Mutating a minibinder against RNA polymerase subunit sigma-70

The surface our binder covers is a largely helical patch of RNA polymerase subunit sigma-70, where leucines and aromatic rings lie among several arginines. The binder is a small helical protein of 64 residues. The structures and binding effects here may be plausible, but all are computed, not measured.

Here is the target: MSIVAAVGGRVAVEATEEEFARFVQARWGQLVRTAYLLTGDRGRAEDLVQTTLVKVHRRWAHIATVESPYAYTRAALANESASWWRRRRVAESLGDVPLHADRAPGDAYAAYDTRDELARAVLELPPRMRAVVVLRYFDDLSEADTASALGMSVGSVKSQASRGLERLRAVLERTAQPDDQTETNGTERSLA

And here is the starting binder: DDDDEEDDEAIDAFLRENADLSGSELFRRAVAFTVSLARRKGRPRAFNDKAIIVLIYLALFVPD

The predicted pose of the binder on its target:
Amino acid sequence: MSIVAAVGGRVAVEATEEEFARFVQARWGQLVRTAYLLTGDRGRAEDLVQTTLVKVHRRWAHIATVESPYAYTRAALANESASWWRRRRVAESLGDVPLHADRAPGDAYAAYDTRDELARAVLELPPRMRAVVVLRYFDDLSEADTASALGMSVGSVKSQASRGLERLRAVLERTAQPDDQTETNGTERSLA
Amino acid sequence: DDDDEEDDEAIDAFLRENADLSGSELFRRAVAFTVSLARRKGRPRAFNDKAIIVLIYLALFVPD
Repeated sequence: MSIVAAVGGRVAVEATEEEFARFVQARWGQLVRTAYLLTGDRGRAEDLVQTTLVKVHRRWAHIATVESPYAYTRAALANESASWWRRRRVAESLGDVPLHADRAPGDAYAAYDTRDELARAVLELPPRMRAVVVLRYFDDLSEADTASALGMSVGSVKSQASRGLERLRAVLERTAQPDDQTETNGTERSLA
Repeated sequence: DDDDEEDDEAIDAFLRENADLSGSELFRRAVAFTVSLARRKGRPRAFNDKAIIVLIYLALFVPD
């Protein structure tokens, strides 16, 4: 049981590490995009994913054998984002810290593009509402799993998801008017 | 057979038929499709929830 067991153990560790590396490579982009929607900042999004992946890596031998390591990782990401938002909400309770603290002036140059308006609208949602929308609809978590990950009731998840989508819908209704495809331009001058 | 299921199916068909477009062109067409879907009964209506999520997803895949 000496040399063969030691070699077998080393080979199993290397295969597990290779599997984890492939998983990260395959899913990194999606995880970062989800985290960006949750945090509003690219650097913090990558930090959130990195922190989550460290936790998944420690348990990878188990997680690699479950039905969906990606679904497990998304749930772990959601849980990490809840801790991140709890910490940030304390900082904002009396502070005047901007909700999007790392907003660069350059990002404002595309403010009139429908694409940029929608992306900005997600980041302007209240933090818990944003997390609910992201986890429910981009990560496809159930209402129950979303509630568990965020420390909310299922009823709150339902209401926050509905309110979040209503806010995003309103933004789209204001900005998704193709210039040449709508002939209602005359009525808009009456805002004065 | 309700309107939401039909709209969701129409969105899925739209994505399949336009899967070969660049991200910028796909997004532009998706906006137009979403608007047309909301107006298919001749009056403005709330945009479909799935369509909104699709548009946000596309916005994040193809930055300016």

At the outset, the binder's third helix supplies most of the interface, helped by helix 2 and the loop between them. We compare each variant with the parent sequence, meaning the best design so far.

Variant 1. In this model, I52N appears to leave the binder far worse at binding the target. In the parent sequence, I52 on helix 3 rests against the target's R169; with asparagine, no reliable complex emerges. An arginine has a hydrocarbon stem beneath its charge, and a polar amide probably suits that surface poorly. We keep isoleucine.

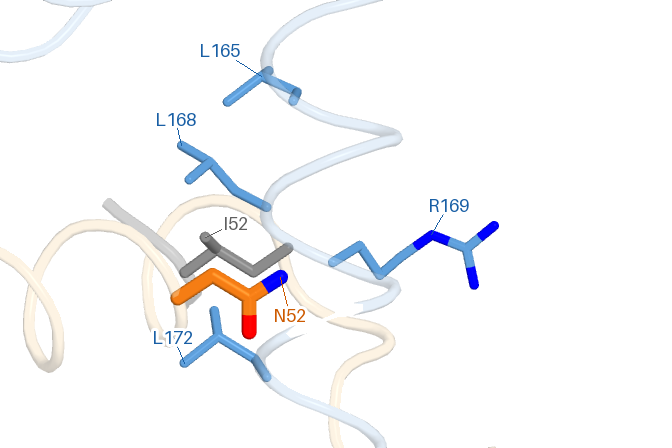
I52N beside target residues L165, L168, R169 and L172, with the old side chain gray, the new one orange and the target's residues blue. Dashes in these pictures mark polar contacts in a single prediction; some don't hold up in repeat predictions, and the text doesn't count them.

Variant 2. When I52D is introduced into the parent sequence, predicted binding declines sharply. You might expect aspartate to pair with the target's R169, but the binder cannot be placed with any certainty. Both polar replacements suggest that this position needs nonpolar bulk, and I52 stays.

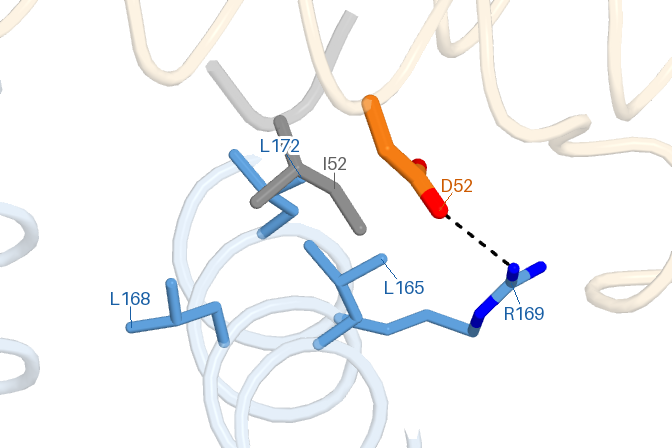
I52D among target residues L165, L168, R169 and L172.

Variant 3. For the F61R variant, modelled binding probably deteriorates. The phenylalanine, at the end of helix 3, lies against the target's R33, whereas arginine only grazes Y36 and R115. Elsewhere, binder A59 gains a backbone hydrogen bond to R115, and binder F27 loses contact with L118. A ring seems a better neighbour for R33 than another positive charge, so we retain F61.

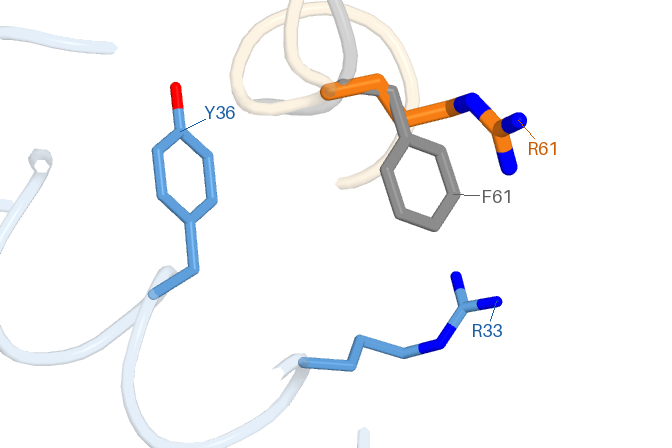
F61R with target residues R33 and Y36, the old binder laid onto the new pose.

Variant 4. The mutation is I53A, and the prediction is greatly weakened binding relative to the parent sequence. From helix 3, isoleucine reaches the target's Y137, F138 and L165. With alanine, the binder has no dependable placement, plausibly because a lone methyl group cannot fill that hydrophobic patch. I53 remains.

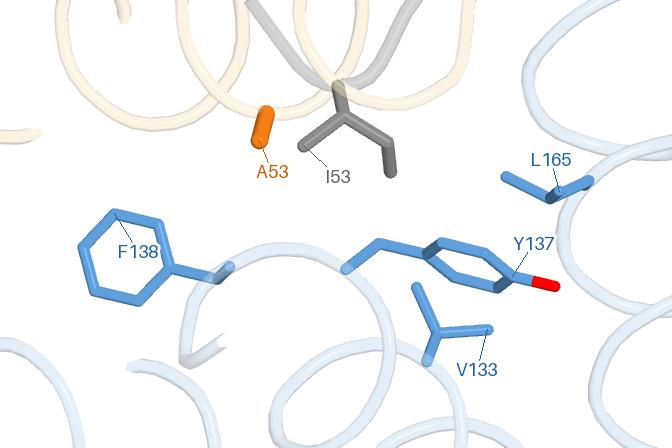
I53A facing target residues V133, Y137, F138 and L165.

Variant 5. With A32S applied, binding is predicted to be enhanced. Neither alanine nor serine at this helix 2 position keeps steady contact with the target. Elsewhere, binder S24 gains a hydrogen bond to the target's R115, and binder R45 forms a salt bridge with E166, while also approaching the like charge of R169. The effect may be indirect, perhaps a shift in how the binder sits. A32S joins the parent sequence.

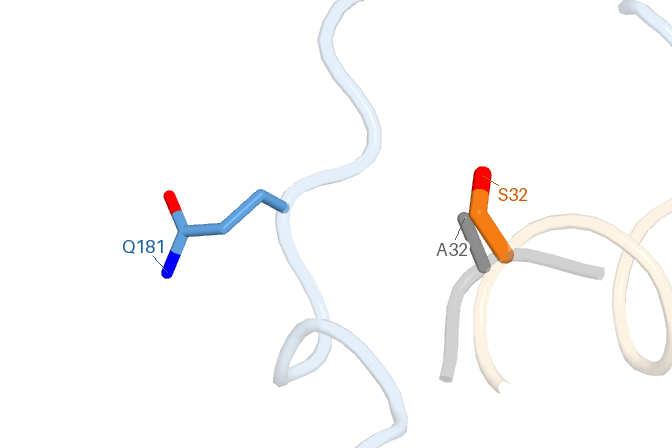
A32S with target residue Q181.

Variant 6. As for L58I, computed binding suffers. Both side chains, on helix 3, merely brush the target's R115, so local contacts explain little. Binder V35 picks up the target's P178, but binder R45 loses its salt bridge to E166 and its contact with R169. Branching next to the backbone may disturb the helix or its packing. We stay with leucine.

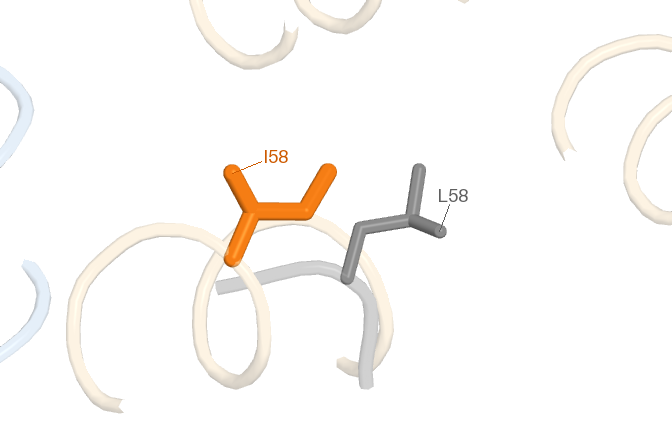
L58I, with no target residue close enough to be drawn.

Variant 7. In this model, N48V appears to make the binder much worse at binding. The asparagine, in the loop just before helix 3, hardly meets the target's R169, yet the valine variant has no convincing bound arrangement. So faint a contact does not explain this. Asparagine often supports turns and caps helices, and valine may be unable to do that job. N48 stays.

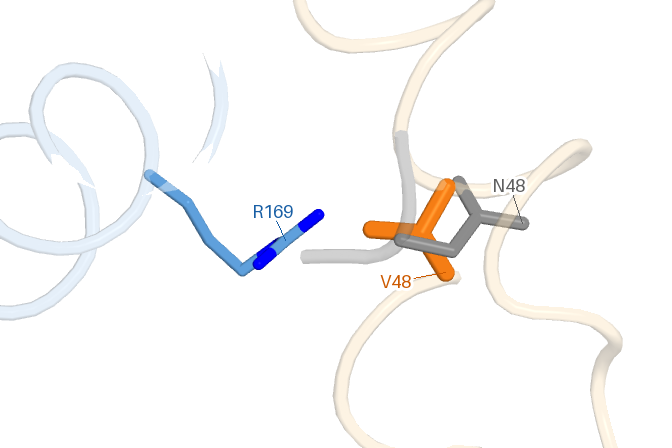
N48V near target residue R169.

Variant 8. When F27Y/R45E goes into the parent sequence, predicted binding falls steeply. On helix 2, tyrosine covers the same target residues as phenylalanine: T114, R115 and L118. In the loop, R45 bridges to the target's E166 and leans on R169, while glutamate only skims E173. Charge reversal near those acidic residues is a reasonable suspect, but we cannot separate it from the added hydroxyl. Neither mutation is kept.

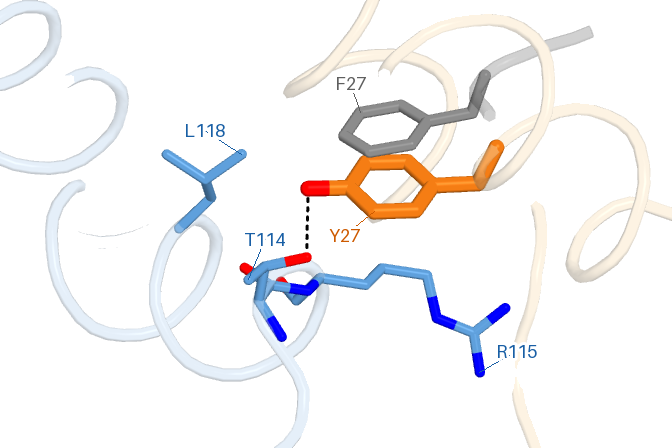
F27Y against target residues T114, R115 and L118.

Variant 9. For the D49E variant, binding is expected to deteriorate. Early in helix 3, aspartate touches the target's L165 and forms a salt bridge with R169. Glutamate keeps the first contact and loses the second. The binder also gives up links from S24 to R115, F27 to L118 and R45 to E166. The charge is identical, so the extra length probably misplaces it. We keep D49.

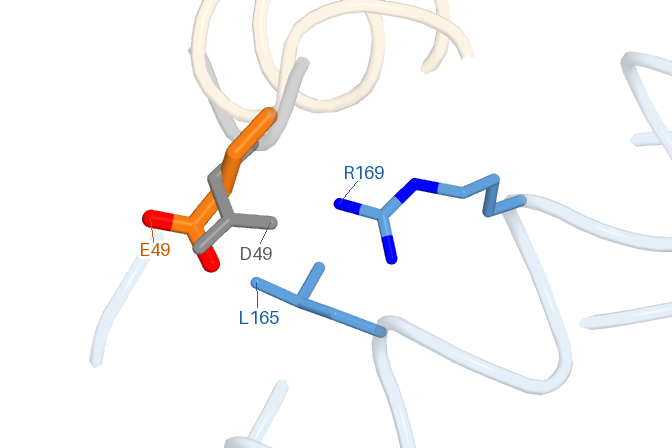
D49E beside target residues L165 and R169.

Variant 10. Next is L60Y, and the computed verdict is improved binding over the parent sequence. Leucine, late in helix 3, contacts the target's L37 and A119 and makes a backbone hydrogen bond to R33. Tyrosine drops that bond but keeps both packing partners, adds Y36 and V122, and hydrogen bonds to the backbone of A119. Meanwhile, binder F61 gains Y36, and binder I52 trades L172 for L168. The larger ring seems to fill available room between target helices, and we carry L60Y forward.

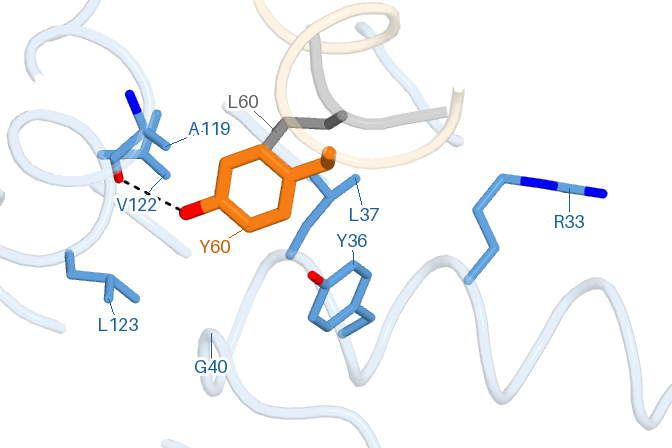
L60Y among target residues R33, Y36, L37, G40, A119, V122 and L123.

Variant 11. With L58E applied, modelled binding is greatly reduced. In the current parent sequence, L58 makes a backbone hydrogen bond to the target's R115; with glutamate, no trustworthy complex appears. That bond needs no particular side chain, so it offers little explanation. Taken with L58I, this suggests that leucine supports the binder's own structure. It stays.

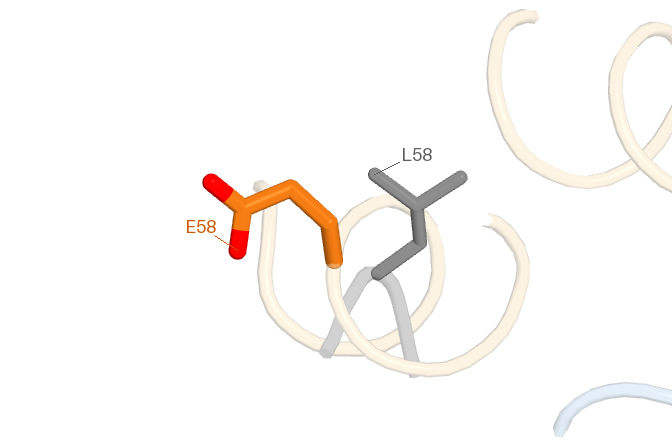
L58E laid onto the earlier design's pose, with no target residue near enough to be drawn.

Variant 12. On the matter of S24D, predicted binding suffers. Serine on helix 2 hydrogen bonds to the target's R115, and aspartate turns that into a salt bridge. This looks attractive, so the contacts alone do not account for the result. Perhaps the pairing fails to repay the cost of taking water away from a charge. We retain S24.

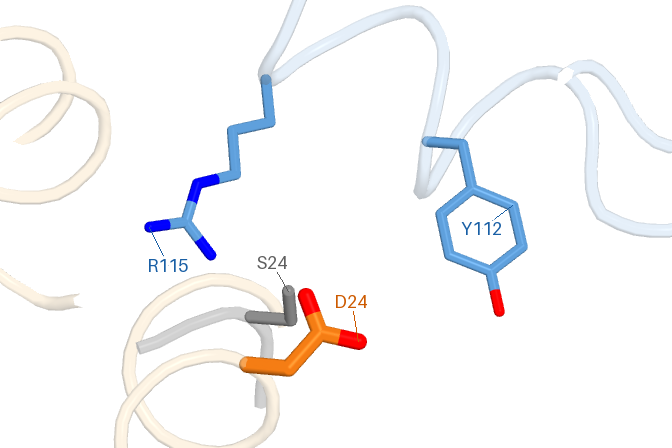
S24D with target residues Y112 and R115.

Variant 13. In this model, A46L/A59L appears to leave the binder better at binding the target. In the loop, A46 has no lasting contact, whereas leucine lies against the target's E173 and makes a backbone hydrogen bond to it. On helix 3, A59 scarcely reaches R115, whereas leucine meets R115, L118 and A119. Binder I52 regains L172, although S24 loses its bond to R115 and Y60 loses both its bond and its packing with A119. Added nonpolar coverage probably outweighs those losses, but we cannot credit either leucine alone. Both enter the parent sequence.

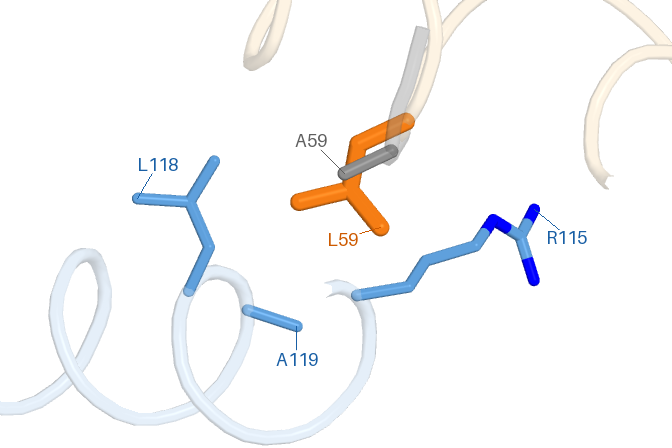
A59L against target residues R115, L118 and A119.

Variant 14. When R45Y/F47Q is introduced, computed binding drops heavily. In the parent sequence's loop, R45 lies along the target's R169 despite their like charges, while F47 covers L172, E173 and A176 and makes a backbone hydrogen bond to R169. The variant finds no well-defined position. Losing the phenyl ring could be responsible, though the tyrosine may also contribute. We discard both.

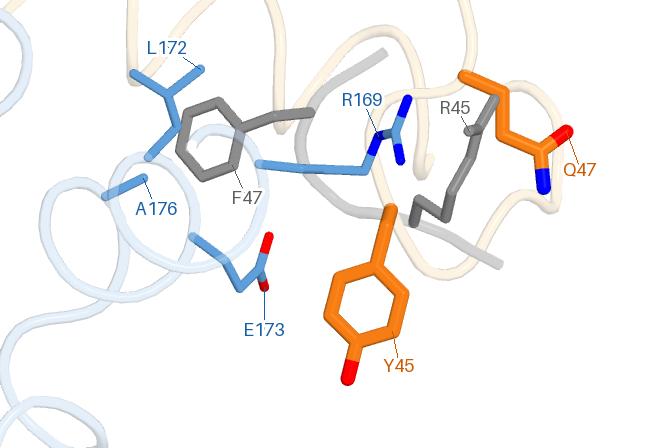
R45Y/F47Q near target residues R169, L172, E173 and A176.

Variant 15. For the F47N variant, binding is predicted to deteriorate severely. Here the ring that covers the target's L172, E173 and A176 is the only thing replaced, and again the complex is uncertain. A small amide apparently cannot stand in for that broad nonpolar face, which also fits the previous variant. F47 stays.

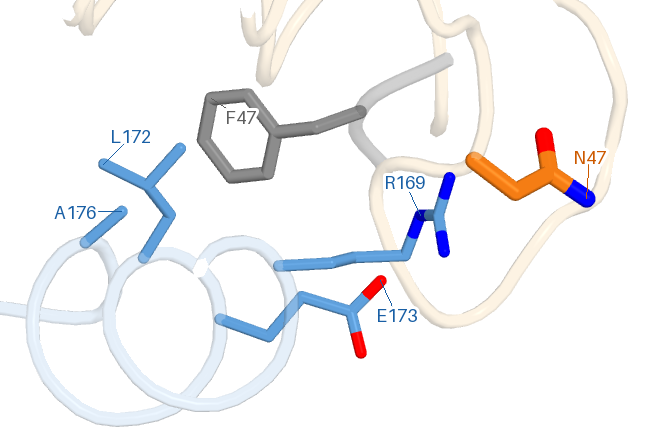
F47N laid onto the earlier design's pose, with target residues R169, L172, E173 and A176.

Our best design is therefore variant 13, carrying A32S/A46L/A59L/L60Y. It is predicted to bind far better than the starting binder, and its interface is modelled with confidence.

Here is its sequence: DDDDEEDDEAIDAFLRENADLSGSELFRRAVSFTVSLARRKGRPRLFNDKAIIVLIYLLYFVPD

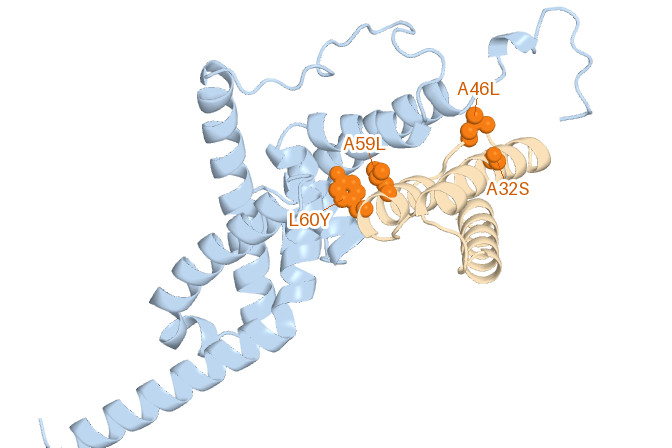
The whole final complex, with the target pale blue, the binder pale orange and the side chains that differ from the start as orange spheres.

So what does this target want? The predictions favor a hydrophobic face on binder helix 3: I52 against the target's L165, L168, R169 and L172, and I53 against Y137 and F138. Binder L55 and I56 extend that face, though neither is tested here. Around it, they favor aromatic rings, with binder F47 over L172 and A176, Y60 and F61 by Y36 and L37, and F27 by R115 and L118. Leucines at binder positions 46 and 59 help as a pair, and serine at 32 seems to help indirectly.

Among the binder's polar contacts, the predictions prefer the short aspartate at 49, paired with the target's R169, and serine over aspartate at 24. They argue against polar side chains at 47 and 52, shrinking 53, arginine at 61, and the F27Y/R45E combination. They also favor leaving N48 and L58 alone, however little these touch the target. Above all, avoid adding an acid merely because an arginine is nearby: in these models, the target's arginines serve largely as surfaces to pack against.